Interviewer: The target is LYR motif-containing protein 2 from Coemansia: MTPTRANKGQPALSLQQFIQRGQVILMYRKYMRLTKQIPDKPSRREMREWIRGDFDRYRSESDPRRIEVLLAQASRQYKNMESGMFPIQ

The starting binder is a nanobody: QVQLQESGGGLVQPGGSLRLSCAASGFTVGDADMSWVRQAPGEGREWVSVITWIGGTTYYVDSVKGRFTIARDNVKNTLYLLMDSLKSDDTAVYYCAKGRVFGKYFIFQYWGQGTQVTVSS

Predicted complex (target, then binder):
Amino acid sequence: MTPTRANKGQPALSLQQFIQRGQVILMYRKYMRLTKQIPDKPSRREMREWIRGDFDRYRSESDPRRIEVLLAQASRQYKNMESGMFPIQ
Amino acid sequence: QVQLQESGGGLVQPGGSLRLSCAASGFTVGDADMSWVRQAPGEGREWVSVITWIGGTTYYVDSVKGRFTIARDNVKNTLYLLMDSLKSDDTAVYYCAKGRVFGKYFIFQYWGQGTQVTVSS
């Protein structure tokens, strides 16, 4: 499968960048699904706002190598957060 | 890369005291909500204490209130848990955790390898 692309650094995505954009979107959806484990509505809202802010950085990053590092960090963090939600009251 | 290294655990008699330390790298402890979490043999993980990044507000699980103190040293980039009046029920592996407080919940992002605290006569 051969992508049709721009050849001069315009906004057209390389195959790698296209795949990475999909990976970022899927990771974002996983994080948003994770917030459903919080039963308290205000706490859930706070976590969702944090997720949106954190993932805005991923959307603004254009360097595929930096995006790869961020995705690896997000994946490790996700696994910890999935099992590490504790009430503090 | 976030790393957390716990130390200061050991064997102590009931009524004794210990100070746990957690050396952090890859972030500044004052910029994160920091917690201690413990796990006794055969049990799930139990949140013990948190110190919030804004205001340095501290919270404790009821079973340790008045006996344990969480503190941080931003110069040494280190989190502490000062444990007094230790009981056999405090026996556990203690983990330092970097995370975030969202409302009434602490959600941890990273944790260390743990340090063993054993309270026995």

Where do they meet?

Designer: The binder's CDR3 loop lies against target helices bearing Ser43, Trp50 and Met81, and pairs backbone to backbone with the target's Gly84 to Ile88 stretch. Numbering is sequential along each chain, with no antibody scheme. All structures and outcomes here are computed, not measured.

Interviewer: The first trial changes tyrosine 105 to serine. This CDR3 ring rests on target Ile38, Pro39 and Pro87. Would the mutation strengthen the grip?

Designer: No, it is predicted to weaken it. Serine only grazes that patch, probably being too small and polar to replace the ring.

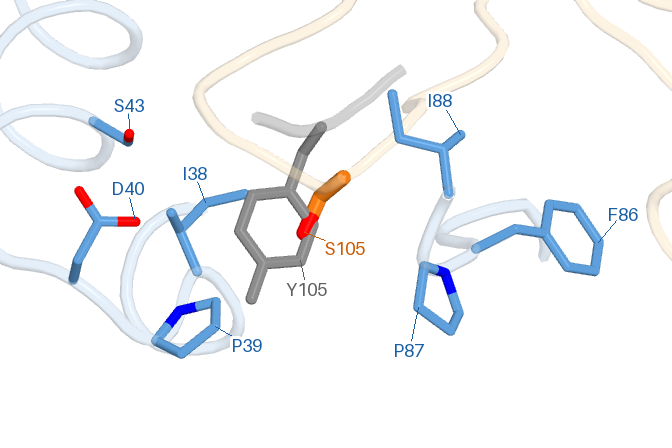
Tyrosine 105 to serine, with the old side chain gray, the new one orange, and target residues including Ile38, Pro39 and Pro87 blue. The close-ups each come from a single predicted structure, whose polar contacts are dashed; the text counts only contacts that most of the models share.

Interviewer: CDR3's Ile107 sits against target Met81 and Met85. Would isoleucine 107 to valine hurt binding?

Designer: No, it is predicted to help greatly, and this variant becomes the reference, the design we build on and compare against. Valine touches both methionines too, so the contacts don't explain the gain. Perhaps one less carbon fits more comfortably.

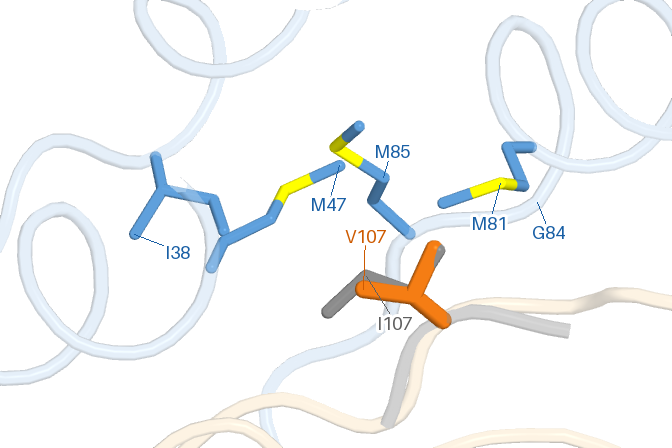
Isoleucine 107 to valine, beside target Met81 and Met85.

Interviewer: In the same loop, Phe102 lies against target Glu46, Met47 and Trp50, its backbone hydrogen-bonded to Ser43. Is phenylalanine 102 to histidine expected to bind less well than the reference?

Designer: Yes, weaker binding is predicted. Histidine keeps those contacts, but its smaller, more polar ring may suit methionine and tryptophan less well.

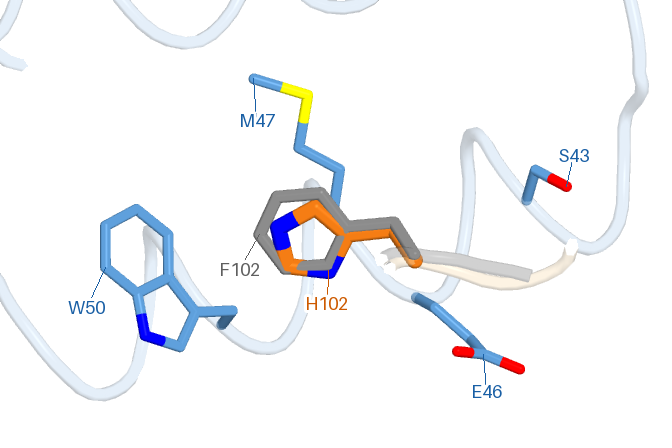
Phenylalanine 102 to histidine, beside target Glu46, Met47 and Trp50.

Interviewer: CDR3's Phe106 pairs its backbone with that of target Phe86. Is phenylalanine 106 to tryptophan likely to reinforce the interaction?

Designer: No, it is predicted to undermine it. Tryptophan preserves the pairing and adds contact with target Phe86 and Ile88, which leaves the loss unexplained.

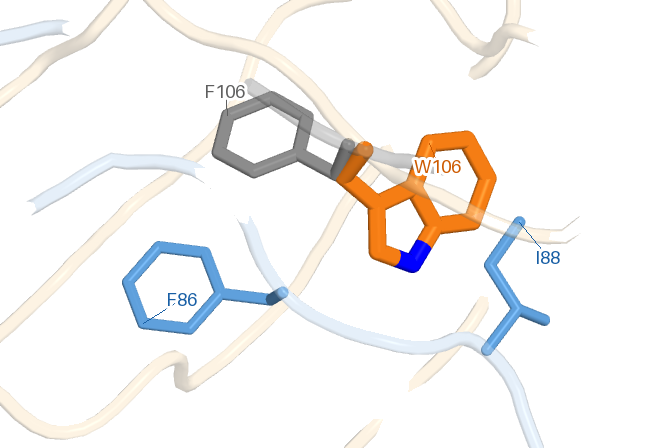
Phenylalanine 106 to tryptophan, beside target Phe86 and Ile88.

Interviewer: Val101, also in CDR3, touches target Ile88. Would valine 101 to lysine tighten the hold?

Designer: No, the modelled hold loosens. Lysine still reaches Ile88, and binder Arg100 gains a salt bridge to target Glu46. But framework Trp47 leaves Ile88 and the loop's backbone hydrogen bonds rearrange, suggesting that the long chain unsettles the fit.

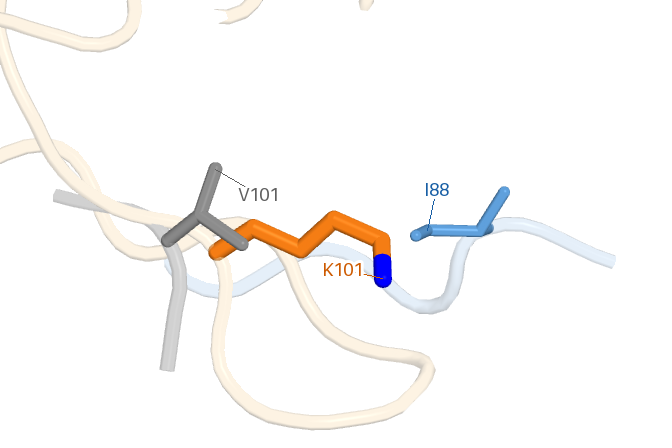
Valine 101 to lysine, beside target Ile88.

Interviewer: At that same Ile88 contact, would valine 101 to alanine hurt?

Designer: Yes, it's predicted to hurt. Alanine loses target Ile88 and only brushes Glu46. A lone methyl group seems too short here.

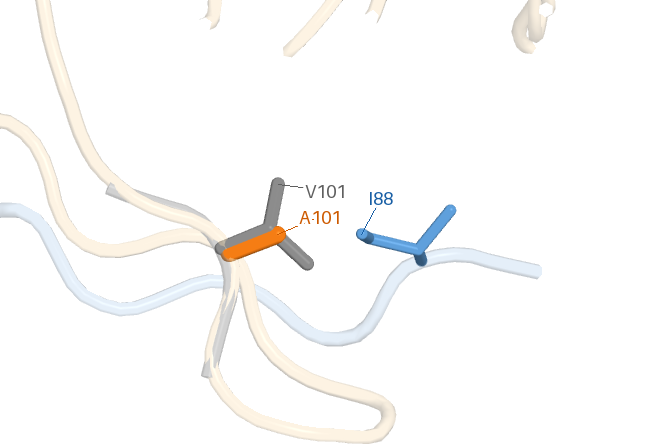
Valine 101 to alanine, beside target Ile88.

Interviewer: The backbone of CDR3's Lys104 hydrogen-bonds to target Ser43 and Ile88. Should we expect lysine 104 to glycine to bind less well than the reference?

Designer: Yes, far weaker binding is predicted. The Ile88 bond survives, but binder residues 102 to 104 lose their backbone bonds to target Ser43 and Glu46. Glycine's flexibility may let this turn lose its shape.

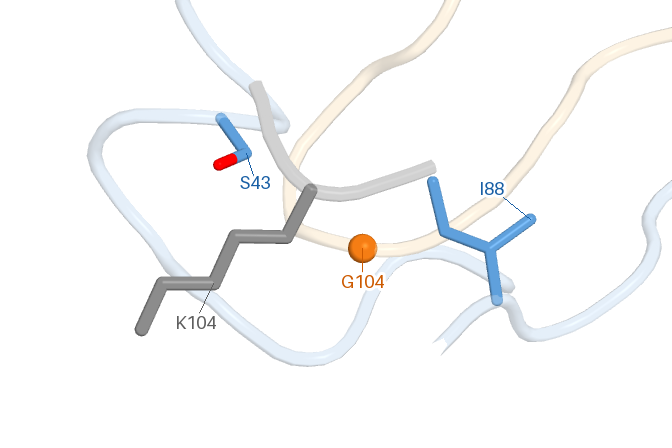
Lysine 104 to glycine, beside target Ser43 and Ile88.

Interviewer: Further along CDR3, Gln109 touches and hydrogen-bonds to target Gln77, while its backbone bonds to Asn80. Is glutamine 109 to asparagine likely to reinforce binding?

Designer: No, it is predicted to weaken it. Asparagine keeps both bonds and adds contact with target Trp50 and Met81, yet binder residues 102 to 104 lose their original bonds to Ser43 and Glu46. The shorter side chain may pull the loop out of position.

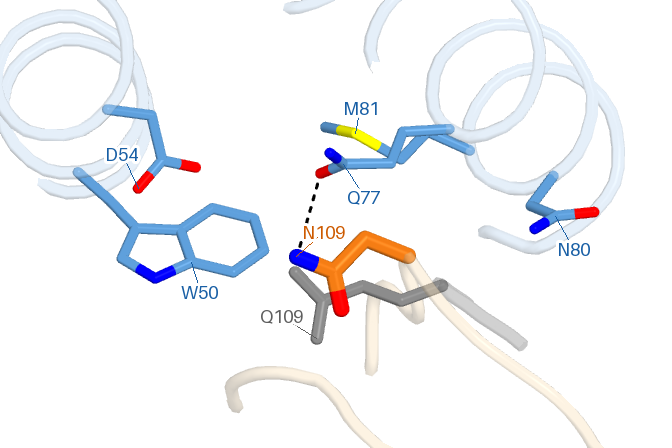
Glutamine 109 to asparagine, beside target Trp50, Gln77, Asn80 and Met81.

Interviewer: Return to Phe102, against target Glu46, Met47 and Trp50. Would phenylalanine 102 to glutamate strengthen the grip?

Designer: No, the computed grip is far weaker. No reliable pose emerges, so the new contacts are unknown. Plausibly, losing the ring and placing a negative charge near Glu46 are both costly.

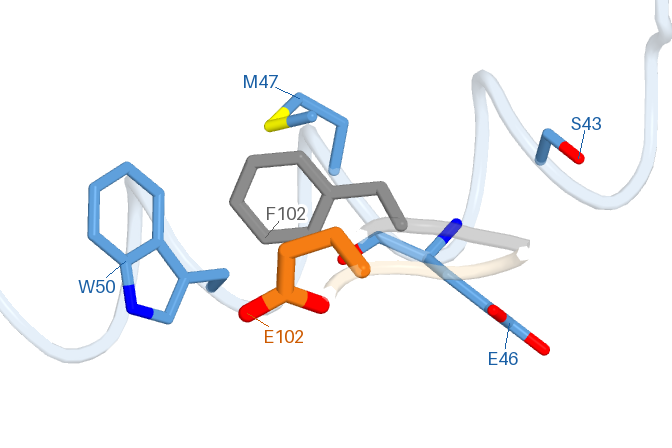
Phenylalanine 102 to glutamate, with target Glu46, Met47 and Trp50.

Interviewer: The reference's Val107 nestles against target Met81 and Met85. Would valine 107 to glutamine hurt how the binder sticks?

Designer: Yes, it's expected to hurt. Glutamine keeps both contacts, reaches target Met47 and hydrogen-bonds to the backbone of Met81 and Gly84. However, binder Phe108 and Gln109 lose their respective bonds to target Met81 and Gln77. A longer, polar chain may displace its neighbours.

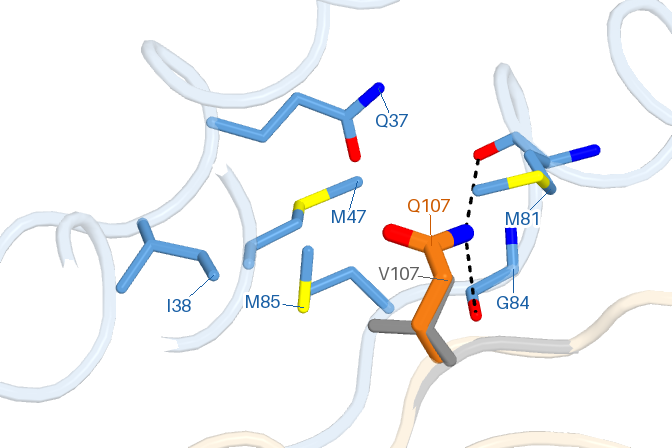
Valine 107 to glutamine, beside target Met47, Met81, Gly84 and Met85.

Interviewer: Back at Val101, on target Ile88, is poorer binding expected from valine 101 to glutamine?

Designer: Yes, poorer binding is predicted. Like lysine, glutamine touches Ile88 while binder Trp47 loses it. Taken with alanine, this suggests a space suited to a compact, branched, nonpolar side chain.

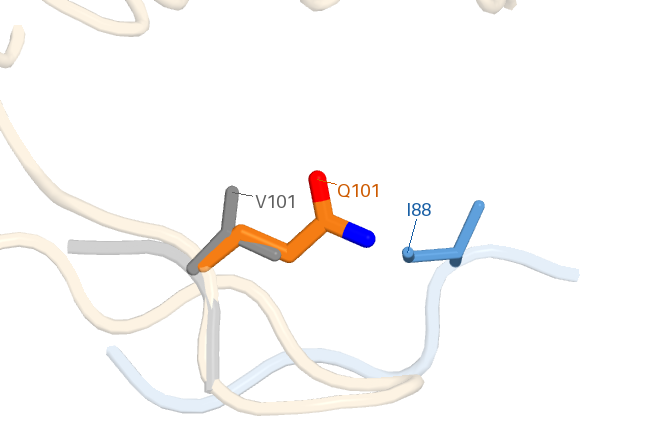
Valine 101 to glutamine, beside target Ile88.

Interviewer: CDR3's Phe108 rests on target Asn80 and Gly84 and pairs with the backbone of Met81 and Gly84. Is phenylalanine 108 to valine likely to reinforce the interaction?

Designer: Yes, it is predicted to, and it joins Val107 in the new reference. Valine keeps both backbone bonds and lies against target Gly84 and Phe86, while framework Trp111 also gains Phe86. Removing the ring may make room for that packing, and valine favors an extended backbone.

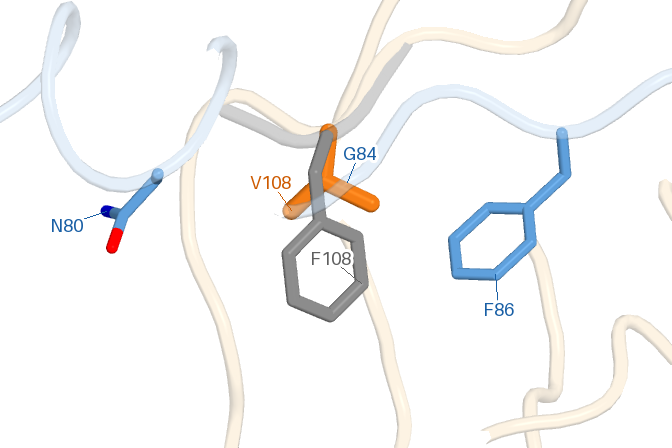
Phenylalanine 108 to valine, beside target Asn80, Gly84 and Phe86.

Interviewer: Early in CDR3, Arg100 leans on target Trp50. Would arginine 100 to glutamine strengthen binding?

Designer: No, predicted binding stays roughly where it was, so arginine remains. Glutamine also leans on Trp50, suggesting that the charge is dispensable.

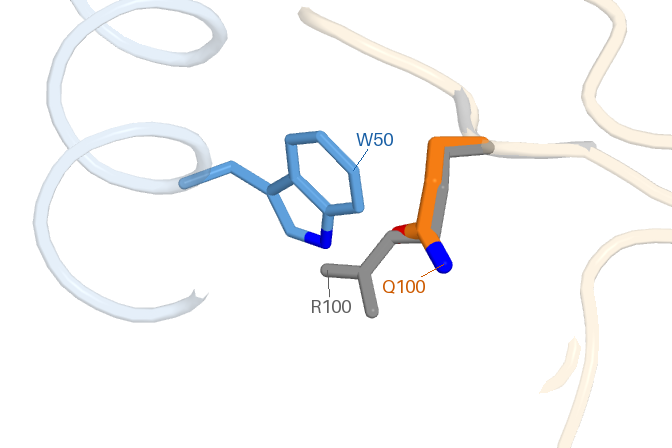
Arginine 100 to glutamine, beside target Trp50.

Interviewer: In CDR2, Ile54 has no lasting contact with the target. Would isoleucine 54 to arginine hurt?

Designer: No real effect is predicted, and the reference stands. Arginine finds no steady partner either, presumably because the position lies outside the interface.

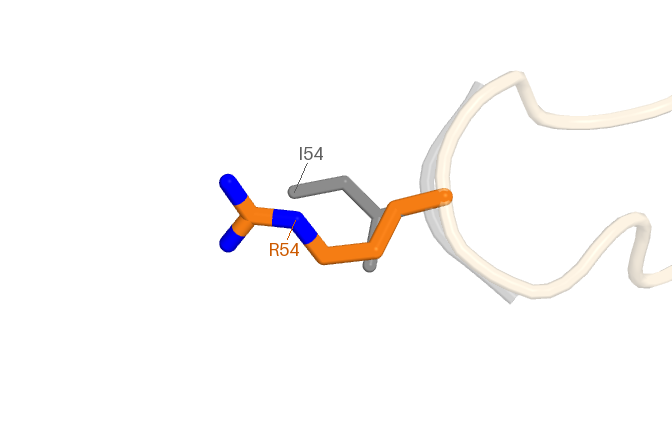
Isoleucine 54 to arginine, with no target residue near enough to draw.

Interviewer: CDR2's Tyr59 just skims target Ile88. Would you expect tyrosine 59 to tryptophan to bind less well?

Designer: No, comparable binding is expected, and tyrosine stays. The larger ring meets Ile88 more fully, apparently without adding much.

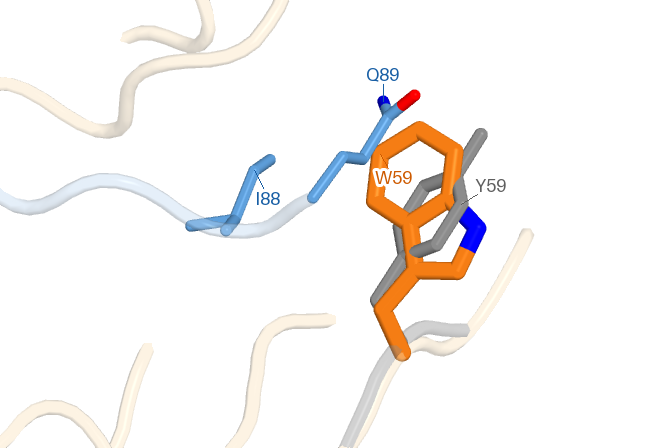
Tyrosine 59 to tryptophan, beside target Ile88 and Gln89.

Interviewer: The reference's Val108 touches target Gly84 and Phe86, with backbone bonds to Met81 and Gly84. Is valine 108 to proline likely to reinforce the interaction?

Designer: No, it is predicted to undermine it. The packing and the Met81 bond persist, but the Gly84 bond disappears. Proline has no backbone amide hydrogen to donate, which probably explains the loss.

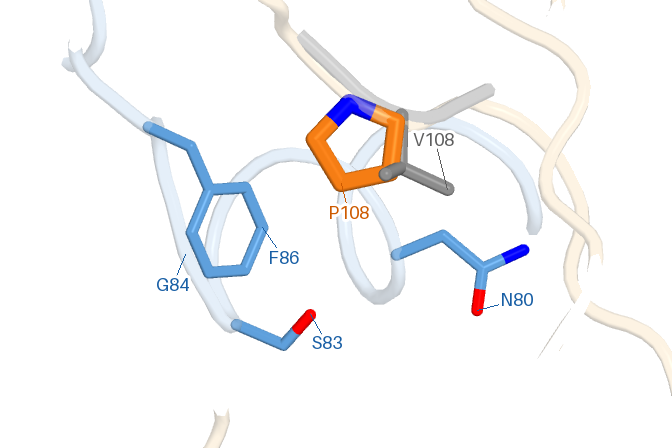
Valine 108 to proline, beside target Gly84 and Phe86.

Interviewer: Which design comes out best overall?

Designer: The one carrying isoleucine 107 to valine and phenylalanine 108 to valine. Its interface is confidently modelled, and it is predicted to bind far better than the start. Its sequence is: QVQLQESGGGLVQPGGSLRLSCAASGFTVGDADMSWVRQAPGEGREWVSVITWIGGTTYYVDSVKGRFTIARDNVKNTLYLLMDSLKSDDTAVYYCAKGRVFGKYFVVQYWGQGTQVTVSS

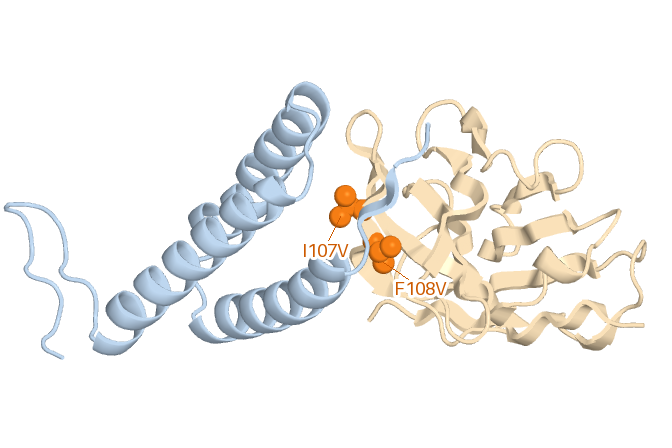
The whole final complex, target pale blue and binder pale orange, with the Val107 and Val108 side chains as orange spheres.

Interviewer: So what does this target want from a binder?

Designer: The predictions favor a CDR3 whose backbone pairs with the target at binder positions 104, 106 and 108, with framework residues gathered around target Phe86. They favor compact, branched, nonpolar side chains: Val101 on target Ile88, Val107 against Met81 and Met85, and Val108 by Gly84 and Phe86. Large aromatic rings suit binder position 102, against target Met47 and Trp50, and position 105, against Ile38, Pro39 and Pro87. Glutamine at 109 is preferred to asparagine for meeting target Gln77.

They argue against polar replacements at 101, 102 and 107, very small side chains at 101 and 105, tryptophan at 106, glycine at 104 and proline at 108. The mutations tried at 54, 59 and 100 matter little. Extra contacts alone do not ensure stronger predicted binding, especially when the loop gives up backbone hydrogen bonds along the way.